A histidine one place from the C terminus sits in a strand of the target, beside a patch of leucine, isoleucine and valine side chains. The target is a Txe/YoeB family addiction module toxin from Pectinatus frisingensis, and the binder is a nanobody.

Target sequence: MYKIQCYKKISAAFNKLKGSNKEIQTIIDNLRNDPFADSASYERLLGDLSGYYSLRIGSQHHLIYYILDNKKIVRIVHI

Starting nanobody: QVQLQESGGGLVQAGGSLRLSCAASERLSSLIVMGWFRQGPGKEREFAAAIYSFGGRTYYADSVKGRFTISRDNDKNTVYLQMNSLKPDDTAVYYCAASNNPVDGRYYAPAEYAYWGQGTQVTVSS

Backbone model:
Amino acid sequence: MYKIQCYKKISAAFNKLKGSNKEIQTIIDNLRNDPFADSASYERLLGDLSGYYSLRIGSQHHLIYYILDNKKIVRIVHI
Amino acid sequence: QVQLQESGGGLVQAGGSLRLSCAASERLSSLIVMGWFRQGPGKEREFAAAIYSFGGRTYYADSVKGRFTISRDNDKNTVYLQMNSLKPDDTAVYYCAASNNPVDGRYYAPAEYAYWGQGTQVTVSS
Repeated sequence: MYKIQCYKKISAAFNKLKGSNKEIQTIIDNLRNDPFADSASYERLLGDLSGYYSLRIGSQHHLIYYILDNKKIVRIVHI
Repeated sequence: QVQLQESGGGLVQAGGSLRLSCAASERLSSLIVMGWFRQGPGKEREFAAAIYSFGGRTYYADSVKGRFTISRDNDKNTVYLQMNSLKPDDTAVYYCAASNNPVDGRYYAPAEYAYWGQGTQVTVSS
């Protein structure tokens, strides 16, 4: 399983949204289990943003993260 | 919906400096990229600078590199454009813009930005 980490600057917003939004909680649970699952709807960002992943949450929000696969860490940088 | 308001424009002599501010009405943390665009007399709107909410990533048009610096203060919901060594060719209306999606790295394209300010005039006299 992957460990989910979040930048300190966004941790309050992340925890609030996770607590009030089942879609976000489901996305986080799926990332813990397998961030590369075929059923995942993530996008790889390109160009100067290469190395980041984007998951759409509802119509107006994105989860942006990167993965330290050798350490099994998903690090969230934007929500 | 996000409202953006630019300030700090004005008249300045060539070689001078100005700092533009762009205040967001709410939730700067929900904005993935913010940028500055400018439109000079008789010209199309062009990219000047952009900043992402993550990774310390800033980008500049070649025409302003080394002279302009974009920065972001999430606590104040404000993005700044520090403009140094101004030239008459920098005369333009400067627009603040924002997007809540990553725009797939197309930070330079106006069409990728959902929210726009009304603009602030910068005039650089010779």

Every structure here, and every gain, loss or tie, was computed rather than measured. Numbering runs sequentially along each chain, not by an antibody scheme. All changes were in the binder, each made on the best design so far, called the parent.

At the start, the binder's I32 and S53 met that histidine, target H78. Binder F54 lay against target L49, Y52, I64 and V77, while CDR3 reached target H62 and the L45–L46 loop.

## Candidate 1

S29→F and L31→P in CDR1, with Y108→G in CDR3, were favored by the calculation and became the parent. None of the new residues held the target firmly, but neighboring S30 gained hydrogen bonds to target H78 and I79. The benefit may have come through loop shape.

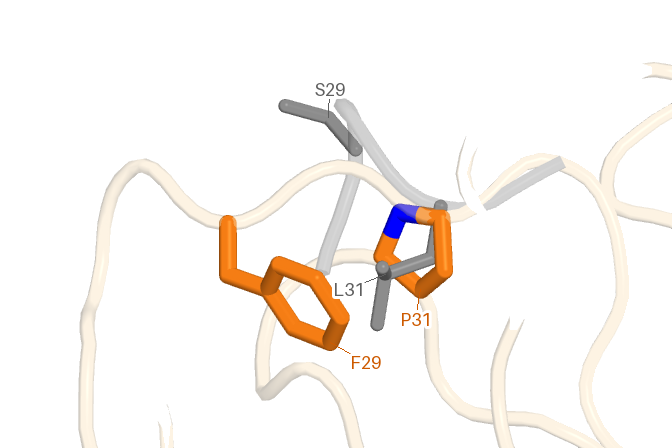
S29→F and L31→P, with no target residue near enough to draw; close-ups show old side chains in gray, new ones in orange and target residues in blue. These views use one predicted model apiece and draw its polar contacts as dashes; the discussion ignores those that don't recur across predictions.

## Candidate 2

With I32→T, F54→Y and Y115→G, the design was expected to be a much weaker binder. It could not be placed reliably on the target. I32 and F54 had both covered target I64, so adding polar groups there may have been costly.

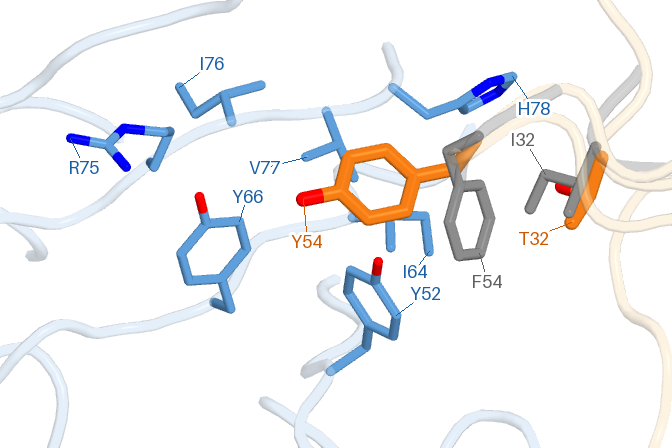
F54→Y and I32→T on the parent's pose, near target Y52, I64, V77 and H78.

## Candidate 3

The calculation strongly disfavored P31→S, Y52→V and Y59→F, and gave no dependable complex. The binder's two CDR2 tyrosines had rested against target L49 and D48, but their loss could not be separated from that of the proline.

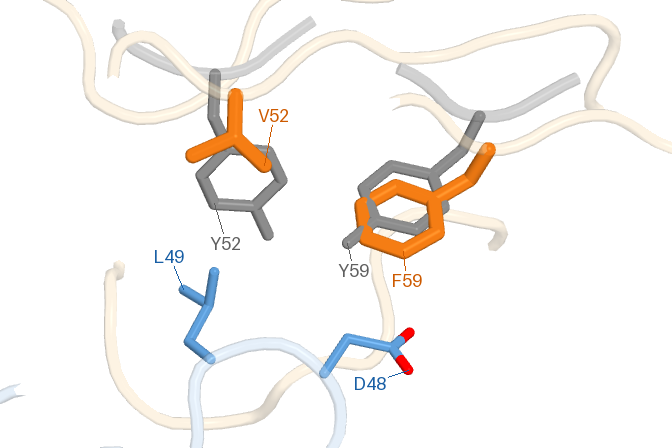
Y59→F and Y52→V beside target D48 and L49.

## Candidate 4

I32→F, Y52→Q and Y59→K were also heavily disfavored, leaving the binding mode uncertain. A phenyl ring may have crowded the space I32 filled among target H62, I64 and H78, and glutamine is a poor partner for target L49.

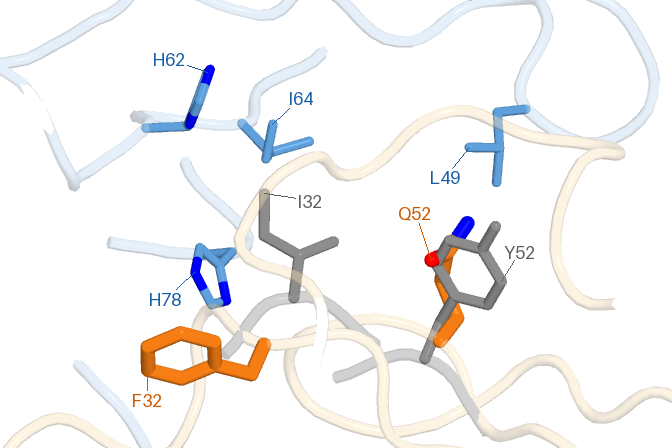
I32→F and Y52→Q on the parent's pose, with target L49, H62, I64 and H78.

## Candidate 5

Y52→W, S53→Y and G55→F, all in CDR2, gave a far weaker predicted binder. No trustworthy pose emerged. All three added bulk, and one replaced the small serine that had hydrogen-bonded to target H78.

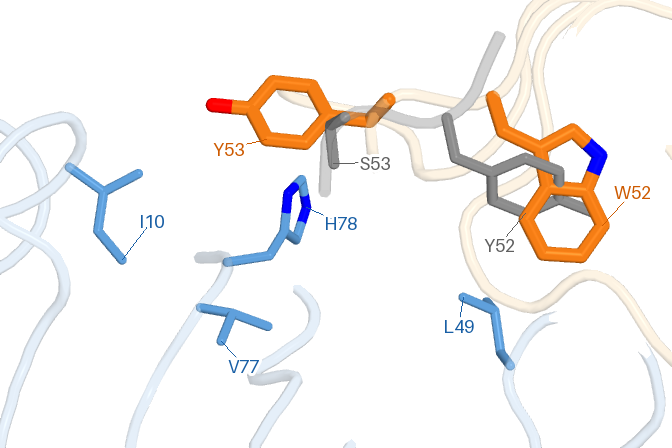
Y52→W and S53→Y near target I10, L49, V77 and H78.

## Candidate 6

S30→N, Y59→K and Y115→F were disfavored. N30 kept the backbone hydrogen bond to target H78 but lost serine's bond to the I79 backbone, and F115 no longer grazed target Q60. K59 formed a salt bridge with target D48, which evidently did not rescue the set.

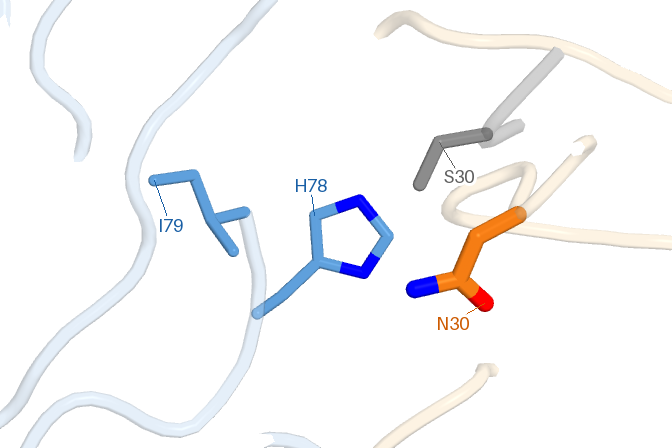
S30→N beside target H78 and I79.

## Candidate 7

L28→I made essentially no difference to predicted binding, and the parent was retained. Both CDR1 side chains only brushed target H61.

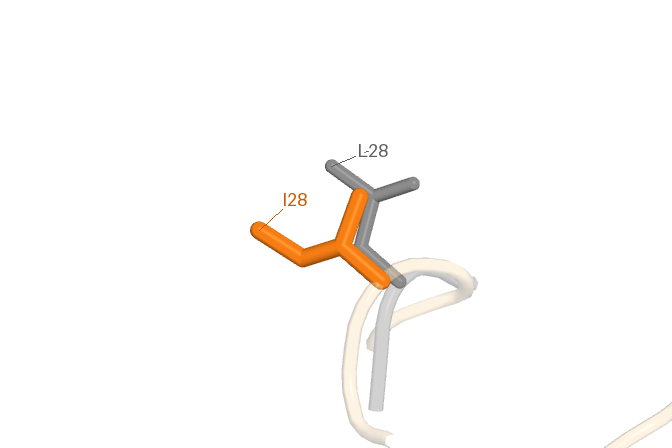
L28→I, with no target residue close enough to draw.

## Candidate 8

P31→L, a return to the starting residue, was expected to make a weaker binder. Either side chain only skimmed target H78, yet binder S30 lost its hydrogen bonds to H78 and I79. Proline restricts the backbone, and probably held S30 in position.

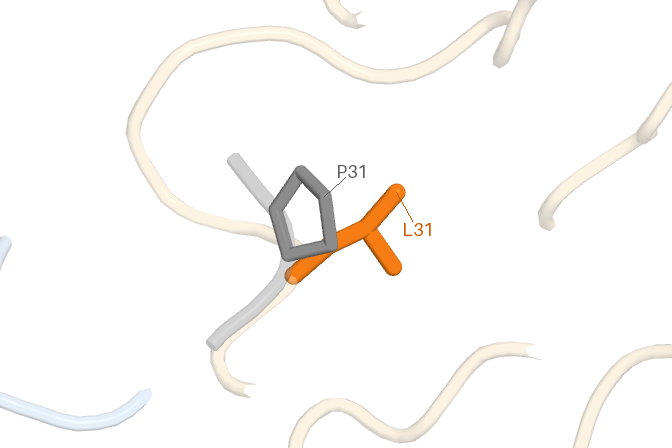
P31→L, with no target residue within drawing range.

## Candidate 9

Combining P31→L with N101→S and G105→P was strongly disfavored. The complex was too uncertain to interpret. Besides removing the CDR1 proline, the set replaced N101, which had touched target H62, and put a rigid residue into CDR3.

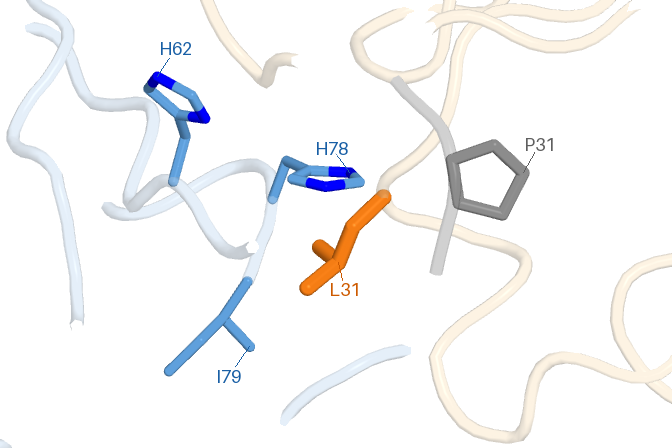
P31→L on the parent's pose, near target H62, H78 and I79.

## Candidate 10

F29→Y, N101→T and V103→S produced a stronger predicted binder, which became the parent. F29 had made no stable contact, whereas Y29 nestled among target L17, I57, H61 and I79 and hydrogen-bonded to N21. Binder L28 also settled against the target helix at A13, K16 and L17.

In CDR3, T101 gave up the contact with target H62, and S103 only grazed L49. The new contacts pointed to the tyrosine, although the three changes came together.

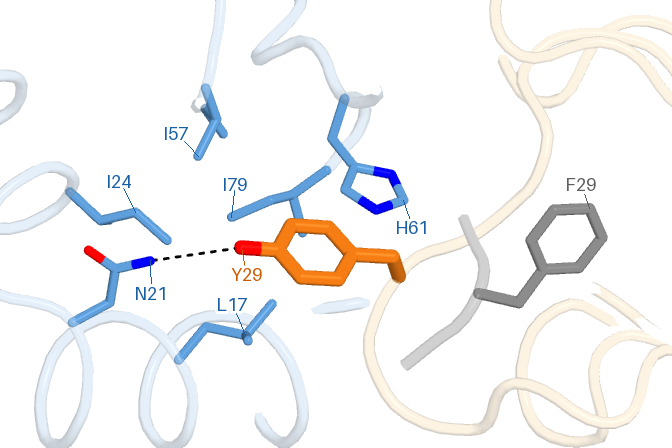
F29→Y among target L17, N21, I24, I57, H61 and I79, with the old binder laid onto the new pose.

## Candidate 11

The calculation disfavored F54→Q, Y59→H and D104→Q. The binder took a different pose, with Q54 against target G51, Y52 and Y66, away from the L49, I64, V77 and H78 that F54 had covered. H59 kept a hydrogen bond to target D48, and Q104 bonded to the L46 and D48 backbone. These polar contacts apparently did not replace the lost hydrophobic packing.

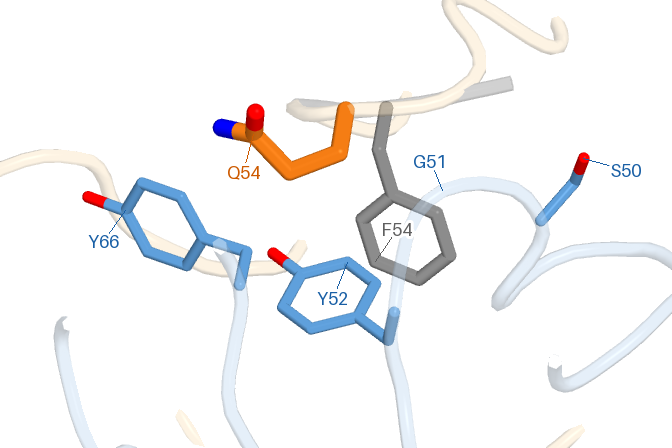
F54→Q near target G51, Y52 and Y66, with the old binder laid onto the new pose.

## Candidate 12

A much weaker binder was expected from P31→S, I32→Q and F54→W. No reliable placement was found. The set removed the proline and altered both side chains covering target I64 and H78, making one polar and the other larger.

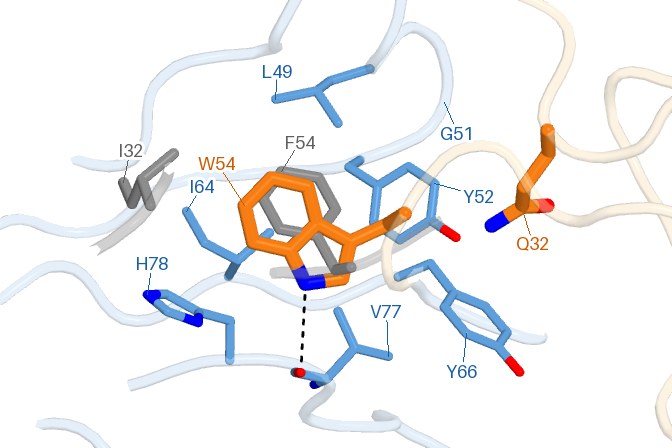
F54→W and I32→Q near target L49, Y52, I64, V77 and H78.

## Candidate 13

Y29→F, G56→D and S103→V were strongly disfavored. F29 kept none of the tyrosine's contacts, and binder L28 lost target A13. Binder T101 gained target H62, but neither D56 nor V103 engaged the target.

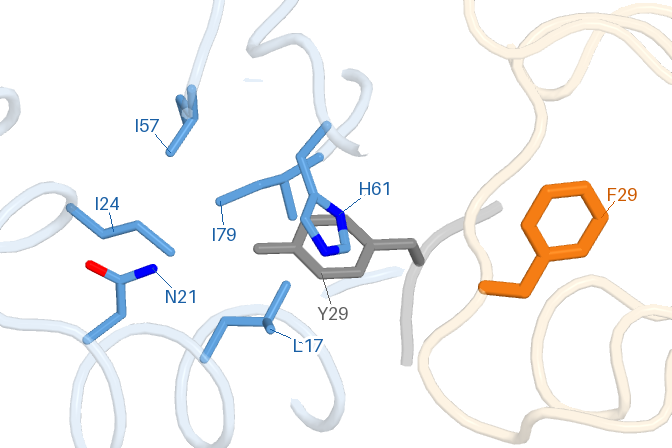
Y29→F with target L17, N21, I57, H61 and I79.

## Candidate 14

For Y29→F with G105→V and A109→V, predicted binding fell sharply. Position 29 again disengaged, and binder F54 lost target H78. Neither CDR3 valine made a lasting contact, so their share of the loss was unclear.

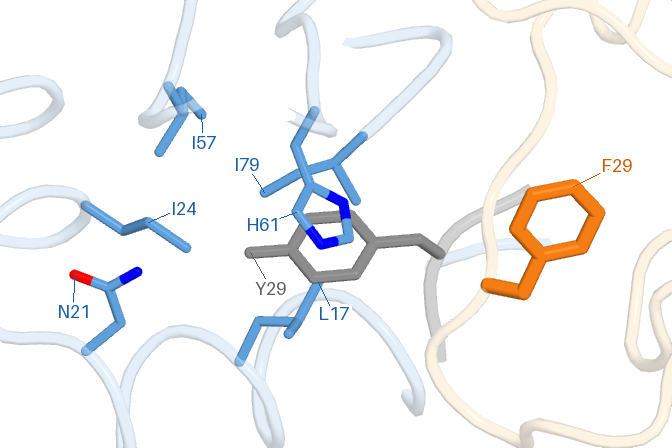
Y29→F beside target L17, N21, I24 and I79.

## Candidate 15

Y52→L in the binder's CDR2 was disfavored. Leucine still touched target L49, but binder D104 lost target G47. The broad ring may have covered L49 better or supported CDR3.

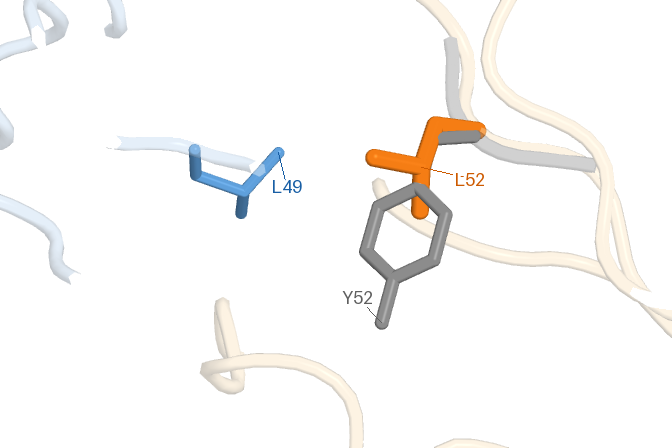
Binder Y52→L against target L49.

## Candidate 16

Y29→F alone was expected to give a weaker binder. Removing just the hydroxyl cost the hydrogen bond to target N21 and all the ring's packing, and binder L28 left target A13 and L17. The hydroxyl therefore seemed to anchor this part of CDR1. The drop was smaller than in candidates 13 and 14, suggesting that their other changes added to the cost.

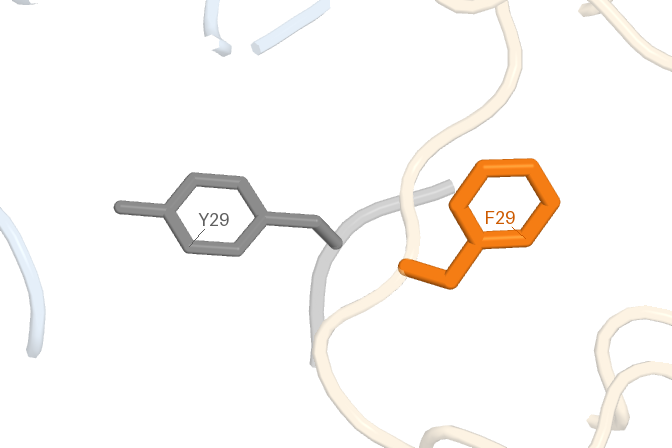
Y29→F, with the old binder laid onto the new pose and no target residue near enough to draw.

## Candidate 17

G105→L in CDR3 was favored by the calculation and became the parent. Like the glycine, L105 had no persistent target contact. Binder F54 gained target L45 and binder R57 gained packing against D48, while D104 lost L46. The effect was presumably indirect, and the contacts did not reveal its cause.

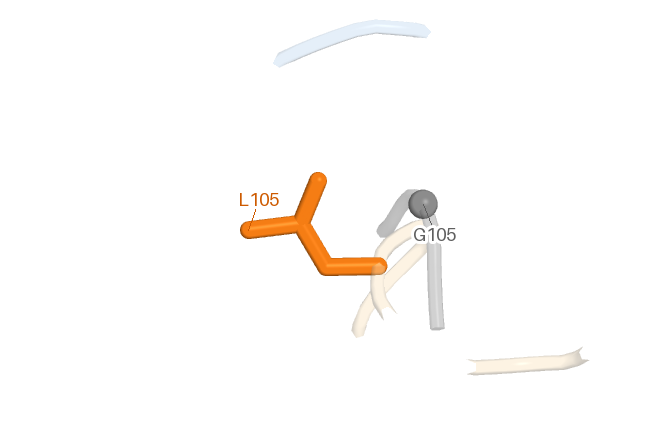
G105→L, with no target residue close enough to show.

## Candidate 18

G55→Q, S103→T and D104→R led to a far weaker predicted binder. D104 had lain along target G47, D48 and L49 and hydrogen-bonded to the D48 backbone, despite their like charges. Arginine might seem a better match, but R104 held no stable contact. Q55 reached target Y52, while binder F54 lost L45.

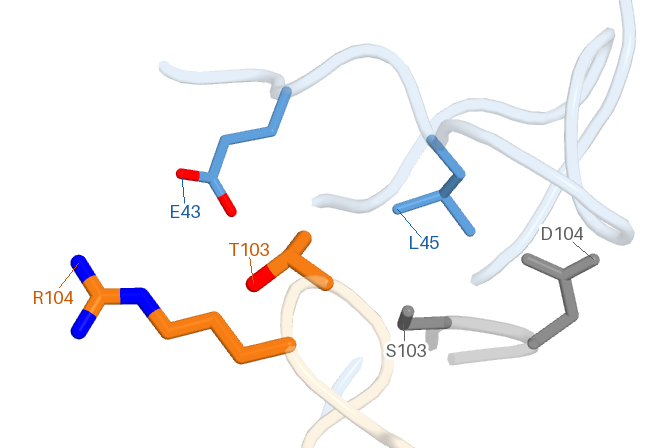
D104→R and S103→T near target E43 and L45, with the old binder laid onto the new pose.

## Candidate 19

Y29→K, F54→W and G55→S were heavily disfavored, and no credible pose resulted. The set replaced both the tyrosine bonded to target N21 and the phenylalanine on the hydrophobic patch, so neither could be blamed alone.

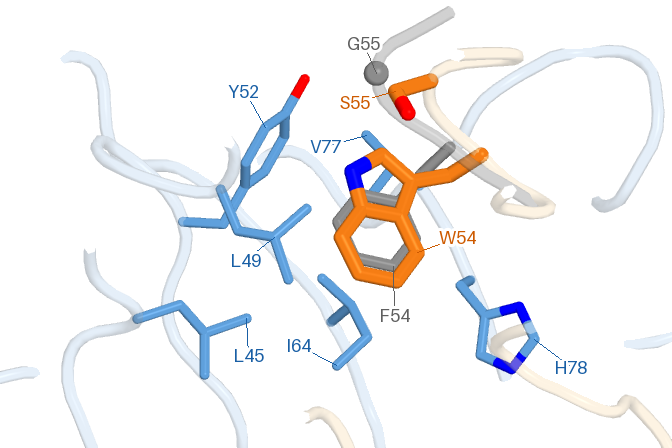
F54→W and G55→S near target L45, L49, Y52, I64, V77 and H78.

## What the target wants

Candidate 17 was the best design overall, with a confidently modelled interface, and was expected to be a much stronger binder than the start. It carried S29→Y, L31→P, N101→T, V103→S, G105→L and Y108→G.

Final nanobody: QVQLQESGGGLVQAGGSLRLSCAASERLYSPIVMGWFRQGPGKEREFAAAIYSFGGRTYYADSVKGRFTISRDNDKNTVYLQMNSLKPDDTAVYYCAASNTPSDLRYGAPAEYAYWGQGTQVTVSS

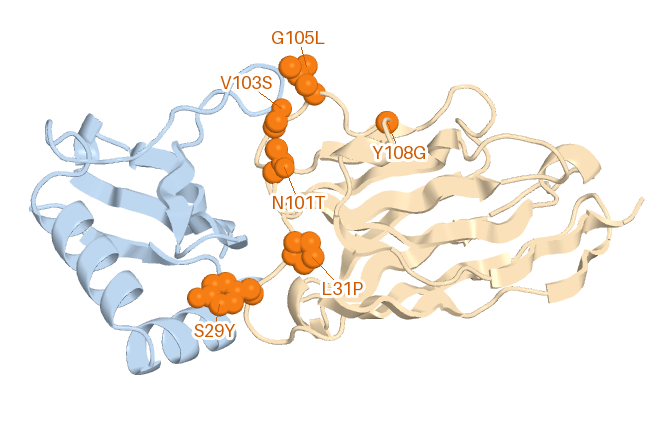
The final complex, with the target in pale blue, the binder in pale orange and side chains that differ from the start as orange spheres.

In CDR1, the predictions favored tyrosine at binder position 29, with its ring among target L17, I57, H61 and I79 and its hydroxyl on N21. They also favored proline at 31, apparently to present S30 to target H78 and I79. Single changes supported both choices. L28 covered the nearby target helix, and I32 covered I64 and H78.

In CDR2, the calculation preferred tyrosine to leucine at binder position 52, against target L49. The best design kept a small hydrogen-bonding residue, S53, at target H78 and phenylalanine at 54 on the hydrophobic patch. Binder R57, Y59 and D104 hydrogen-bonded to target D48, while N100 and P102 met target H62. Leucine was favored over glycine at binder position 105, without any steady contact of its own.

The predictions argued against removing the Y29 hydroxyl or the proline at 31. Every set that replaced binder I32 or F54, enlarged G55, or offered a positive charge at 59 or 104 near target D48 was also disfavored, although none of those changes was tested alone.